Biochemist: A tryptophan on a strand stands out at this site on our target, a bacterial thioredoxin-dependent peroxiredoxin.

The target sequence is MSVEIGKPFPRFALPNQDGKTVKLEDFAGKWLVLYVYPKDDTPGCTIQGKSFTASKADFDDANIAVVGVSEDDVTSHKSFCDKFSFTIDLLADTRHELLKAAGVGQSEWKGTLYWDRTTFVIDPSGVLRRTYLKVKPDGHEQALLKDIAELKAQA

The starting nanobody is QVQLVESGGGSVQAGGSLRLSCAASGTTLSDYAMGWFRQAPGKEREGVAALYSNGGRTYYADSVKGRFTVSLDNAKNTVYLQMNSLKPEDTALYYCAAGYEEFGGSLEVSEMDYWGQGTQVTVSA

Folding the sequences together gives this model.
Amino acid sequence: MSVEIGKPFPRFALPNQDGKTVKLEDFAGKWLVLYVYPKDDTPGCTIQGKSFTASKADFDDANIAVVGVSEDDVTSHKSFCDKFSFTIDLLADTRHELLKAAGVGQSEWKGTLYWDRTTFVIDPSGVLRRTYLKVKPDGHEQALLKDIAELKAQA
Amino acid sequence: QVQLVESGGGSVQAGGSLRLSCAASGTTLSDYAMGWFRQAPGKEREGVAALYSNGGRTYYADSVKGRFTVSLDNAKNTVYLQMNSLKPEDTALYYCAAGYEEFGGSLEVSEMDYWGQGTQVTVSA
């Protein structure tokens, strides 16, 4: 299954690093940046988490929630968040329900498949407005702030 | 912007030692997978050594194991390649590179996101 710009984003209900269930519906009335990353405690994923944490005030001021997701479990996410003092939720999609429903691509590295670094921008009505494929972490948070400001101006 | 600058290259006789440096600006190197690559005349660029997870994991090409050591100085935001027992076949342009991913623990040119300009190492017989 894949997602389409202008259509509702797939529903999800997944635990965050504290075991609390987080749902798409929890973000009604806000813009949502849902970013997919391959694996906790790796260079790119750490850079993303640090960048989003450092920019949290800018996202909050713009009424944008930021949430990460990977196939790692709740315990791994908790350790990752504690290690780097992340202030964002990381969702555990251990059964790949959201990853598959959102059509996230996979890439092979030395015989192992990894979920591609992917970002979805979802508007306050739950509609997918942008998809970013094979994301490079440096500067991504600033590009999102700019792009969402442009999307808001078009509404 | 991430910028990588190599230094420490030069000429040395076989059996000698050199220490290459890769200083970074615009980022914190410990957040990246770091690699040293080299390109000898007429050959393709190849991975030499890698440093992952803030120095917790290292990888070396078979041709340099036991002779080369990669390390990170967080205070100087600099990665080093200590090259001992140099051989004429080590003659190459050496590149520092940084990447977001460390899957599999080996060095692939196509998986590096930032490159330095290179520093020449020449080893005389």

Structural biologist: Nothing here is measured; structures and effects on binding are all predictions. Numbering runs sequentially along each chain, without an antibody scheme. Each variant is compared with its parent, the best design so far.

Biochemist: Take G to P at position 104 in CDR3, where glycine grazes target W109, K110 and Y114. Would it bind better or worse?

Structural biologist: Better, by prediction, so it becomes the parent. Proline makes no lasting target contact, but binder E111 gains a hydrogen bond to target W109. Replacing flexible glycine may steady the loop.

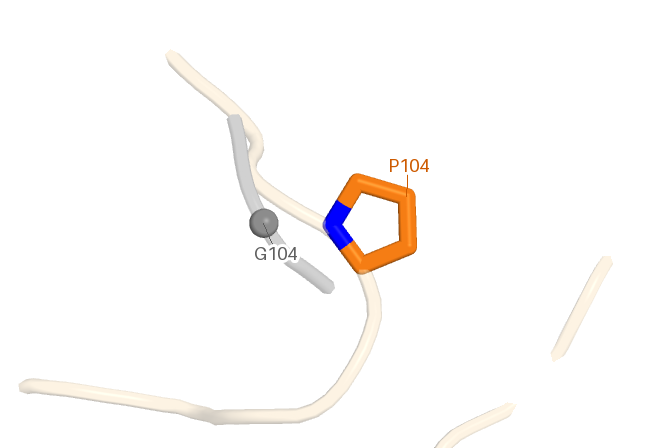
G to P at position 104, old side chain gray and new orange, with no target residue (otherwise blue) close enough to draw. The close-ups each come from a single predicted structure, whose polar contacts are dashed; the text counts only contacts that most of the models share.

Biochemist: CDR3's S106 hydrogen-bonds to target K110. Is S to R at position 106 affinity-enhancing, affinity-reducing or neutral?

Structural biologist: Affinity-reducing in the model, so serine stays. The binder cannot be placed reliably; perhaps arginine is too bulky there.

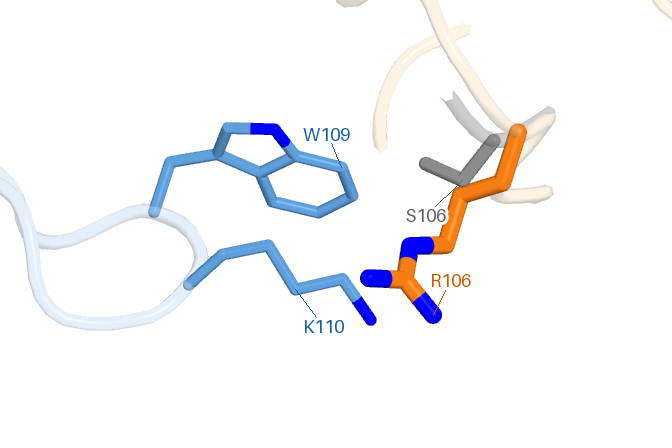
S to R at position 106, with target W109 and K110.

Biochemist: CDR1's D31 rests on target I47 and forms a salt bridge with K50. Is D to G at position 31 a help, a hindrance or neither?

Structural biologist: A large predicted hindrance, and it is dropped. The pose is uncertain, but losing both charge pairing and packing is a likely cause.

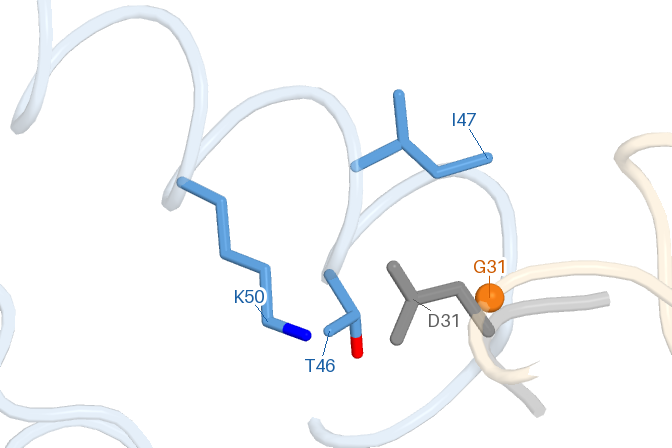
D to G at position 31, with target T46, I47 and K50.

Biochemist: The binder's own Y114, in CDR3, hydrogen-bonds to target D138. Is Y to F at position 114 at least as good as the parent?

Structural biologist: Yes, it is expected to match the parent, which stays. Phenylalanine lies against D138 without the hydrogen bond, and binder E111 loses its bond to target W109. The hydroxyl seems dispensable.

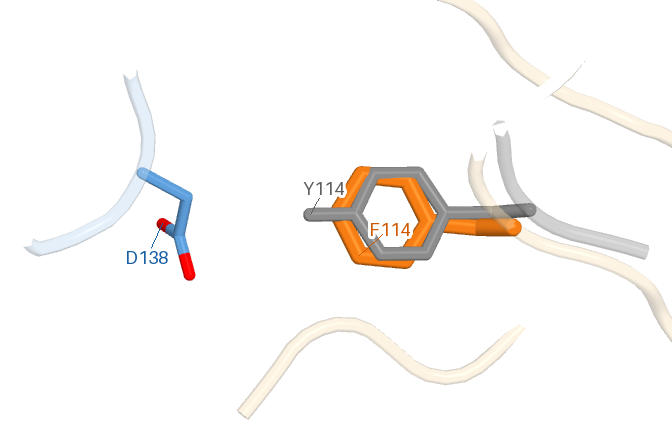
Y to F at position 114, with target D138.

Biochemist: At that same contact, would Y to P at position 114 bind better or worse?

Structural biologist: Far worse, the model says, with no dependable pose, so tyrosine remains. Proline removes the aromatic ring and constrains the backbone, and either could matter.

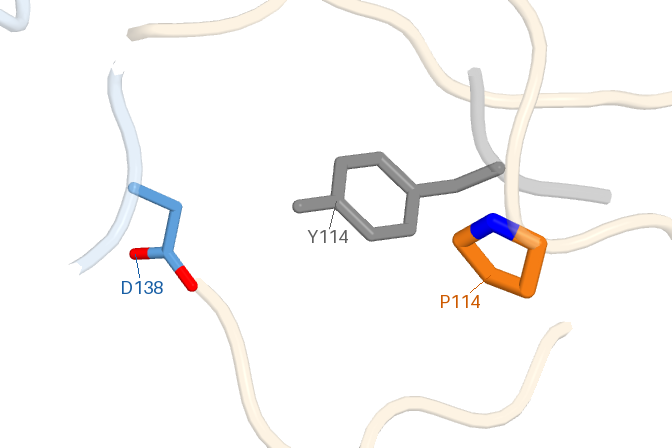
Y to P at position 114, with target D138.

Biochemist: CDR1's Y32 leans on target I47 and hydrogen-bonds to D138. How would you categorise Y to L at position 32?

Structural biologist: As predicted to reduce affinity, so it is discarded. Its placement is unclear, but leucine cannot make that hydrogen bond and may fit I47 less well.

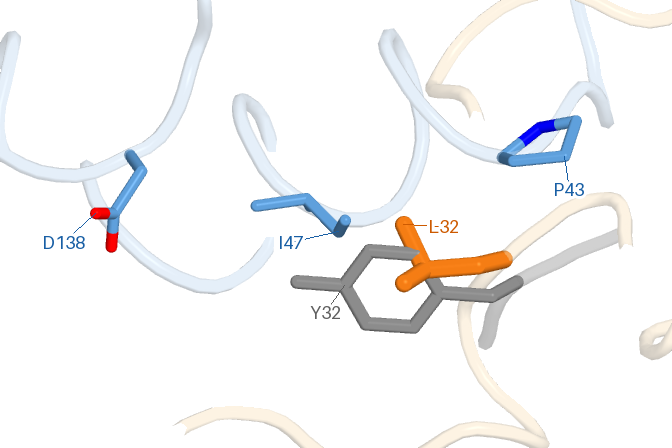
Y to L at position 32, with target P43, I47 and D138.

Biochemist: What is your verdict on P to E at position 104 with S to K at position 106? The proline has no stable partner, while the serine bonds to target K110.

Structural biologist: Neither help nor hindrance, as computed, and the parent stands. Both new residues make backbone hydrogen bonds with K110, while binder E111 loses its bond to target W109. These changes may offset each other.

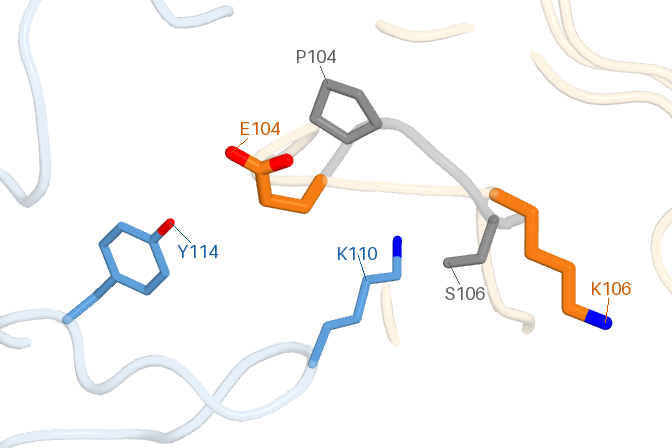
P to E at position 104 and S to K at position 106, with target K110 and Y114.

Biochemist: Consider Y to K at position 32 with F to Y at position 103. The tyrosine contacts target I47 and D138; the CDR3 phenylalanine lies against target W109 and Y114. Does this variant at least equal the parent?

Structural biologist: No, it is predicted to fall far short, and neither replacement is kept. No trustworthy pose emerges. Losing Y32 may hurt again, but the two effects are not separated.

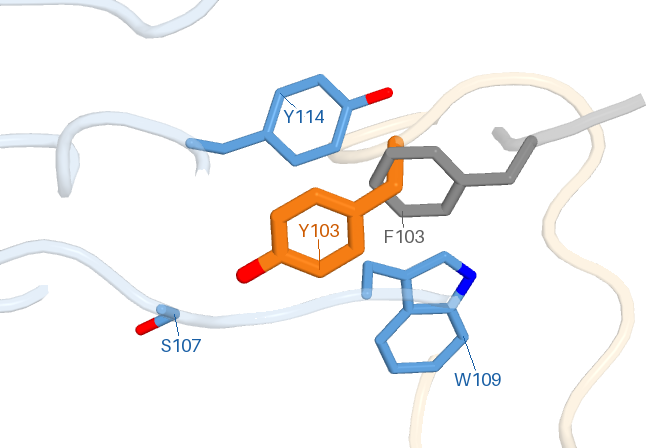
F to Y at position 103, overlaid on the parent's pose, with target S107, W109 and Y114.

Biochemist: CDR1's A33 just brushes target P43. Would A to L at position 33 bind better or worse?

Structural biologist: Far better in the prediction, making it the parent. Leucine still only brushes P43, but binder Y52 now packs against target T42 and P43 and hydrogen-bonds to T46. Binder S106 and E111 lose their hydrogen bonds to the target. The larger side chain may work indirectly, by positioning Y52.

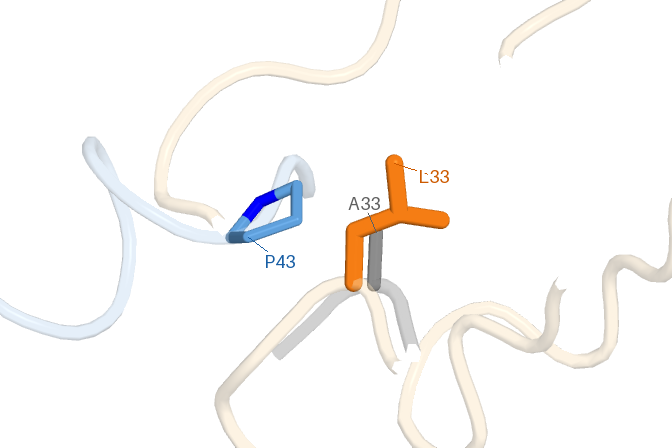
A to L at position 33, with target P43.

Biochemist: Categorise N to S at position 54 with D to Y at position 113. CDR2's N54 has a backbone hydrogen bond with target K83 and touches F84; CDR3's D113 forms a salt bridge with target K136.

Structural biologist: Strongly affinity-reducing, as modelled, so both are dropped. Serine preserves the asparagine's contacts, whereas tyrosine merely rests against K136. Target R117 switches from binder E101 to E102, and binder E108 loses its salt bridge to target K110. Disrupted charge pairing is plausible, though neither replacement is isolated.

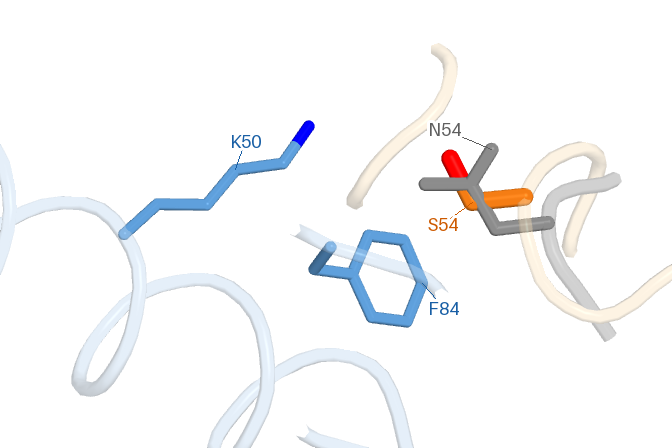
N to S at position 54, with target K50 and F84.

Biochemist: Does L to W at position 33 with F to Y at position 103 help or hinder? The leucine skims target P43, and the phenylalanine meets target W109 and Y114.

Structural biologist: A predicted help, and both carry forward. Tryptophan packs against P43, tyrosine keeps both aromatic partners, and binder S106 gains contact with target W109. Covering P43 more fully may contribute, but the credit belongs to the pair.

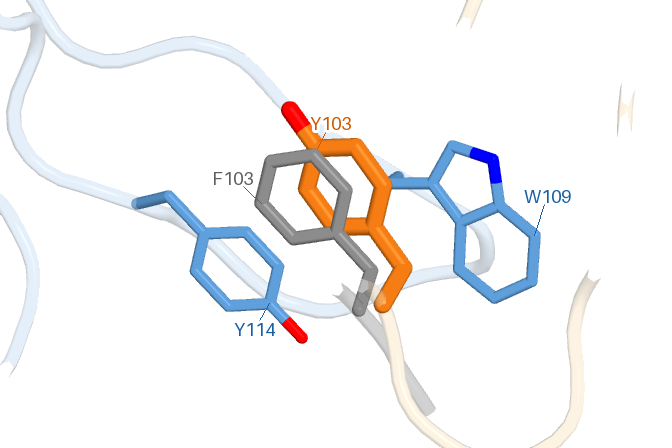
F to Y at position 103, with target W109 and Y114.

Biochemist: CDR3's E102 sits against target P43. With the parent as the bar, does E to A at position 102 clear it?

Structural biologist: No, its computed binding falls far short, so glutamate stays. Alanine still touches P43, but binder W33 no longer packs there. The longer side chain may help organise this patch.

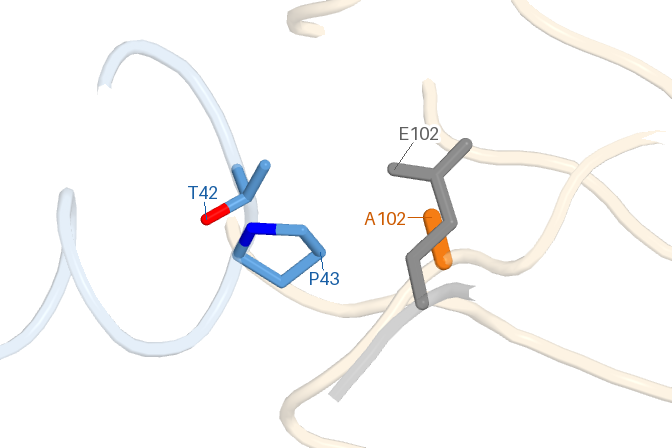
E to A at position 102, with target T42 and P43.

Biochemist: And would E to D at position 102, at that same P43 contact, bind better or worse?

Structural biologist: Far worse by prediction, leaving the parent unchanged. Aspartate hydrogen-bonds to target T42 and the backbone of G44 and C45, and pairs with R117. However, binder E101 loses its own bridge to R117, and binder Y100 its hydrogen bond to target D138. The shorter acid may pull the loop out of position despite its new contacts.

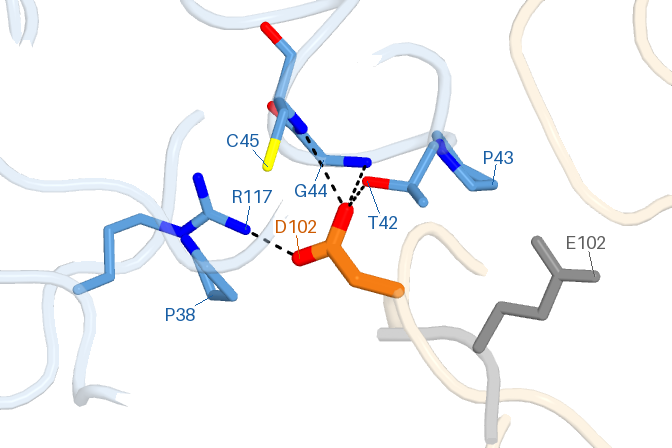
E to D at position 102, with target T42, P43, G44, C45 and R117.

Biochemist: How would you class G to T at position 55 with Y to F at position 100? CDR2's G55 grazes target K83. CDR3's Y100 bonds backbone to backbone with target G44, contacts I47, K136, P137 and D138, and hydrogen-bonds to D138.

Structural biologist: Affinity-enhancing in the model, giving a new parent. Phenylalanine gives up the D138 hydrogen bond, keeps the rest and adds packing against G44. Threonine only skims target D41 and K83. The ring seems sufficient, but these contacts do not reveal which replacement helps.

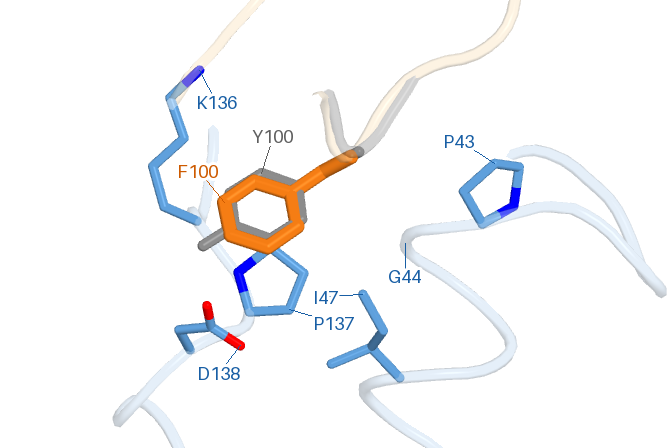
Y to F at position 100, with target G44, I47, K136, P137 and D138.

Biochemist: CDR3's S110 scarcely reaches target W109. Your verdict on S to R at position 110?

Structural biologist: Neither help nor hindrance is expected, so serine stays. Arginine lies against W109, but binder Y52 loses a hydrogen bond to the backbone of target T42, possibly an even trade.

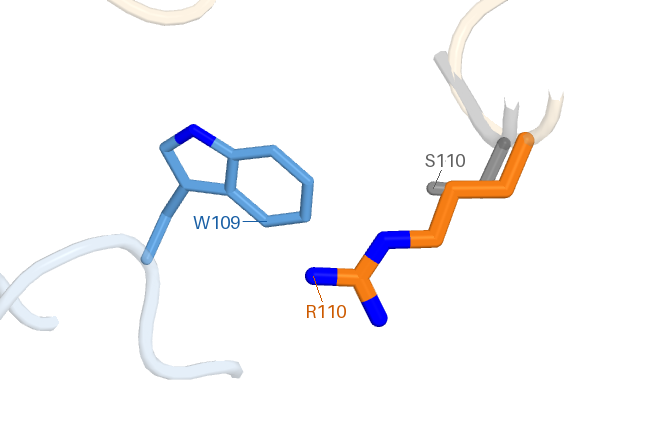
S to R at position 110, with target W109.

Biochemist: Which design is best overall?

Structural biologist: The one carrying W33, T55, F100, Y103 and P104, predicted to bind far better than the start, with a confidently modelled interface.

Its sequence is QVQLVESGGGSVQAGGSLRLSCAASGTTLSDYWMGWFRQAPGKEREGVAALYSNTGRTYYADSVKGRFTVSLDNAKNTVYLQMNSLKPEDTALYYCAAGFEEYPGSLEVSEMDYWGQGTQVTVSA

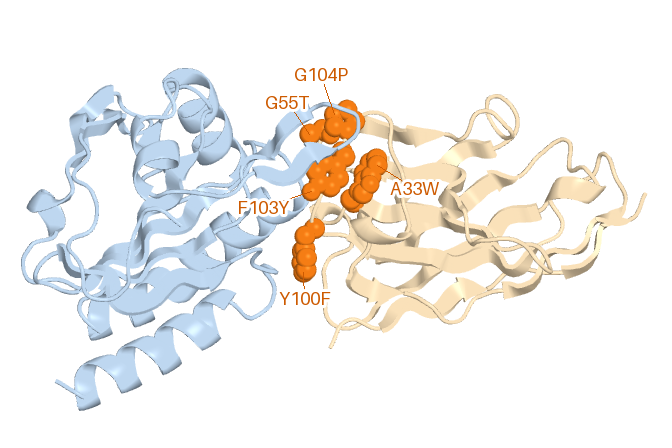
The final complex, target pale blue and binder pale orange, with side chains that differ from the start as orange spheres.

Biochemist: What does this target want from a binder?

Structural biologist: The predictions favor aromatic packing flanked by acids. Binder W33 and Y52 cover target P43, binder Y32 and F100 meet target I47, and binder Y103 lies against target W109 and Y114. Binder D31, E101, E108 and D113 pair with target K50, R117, K110 and K136, respectively.

On the binder, they also favor something larger than alanine at 33, glutamate at 102 and a residue less flexible than glycine at 104. The rings at 100 and 114 seem not to need hydroxyls. They argue against removing the acid at 31, shortening 102, replacing the tyrosine at 32, or putting arginine at 106 or proline at 114.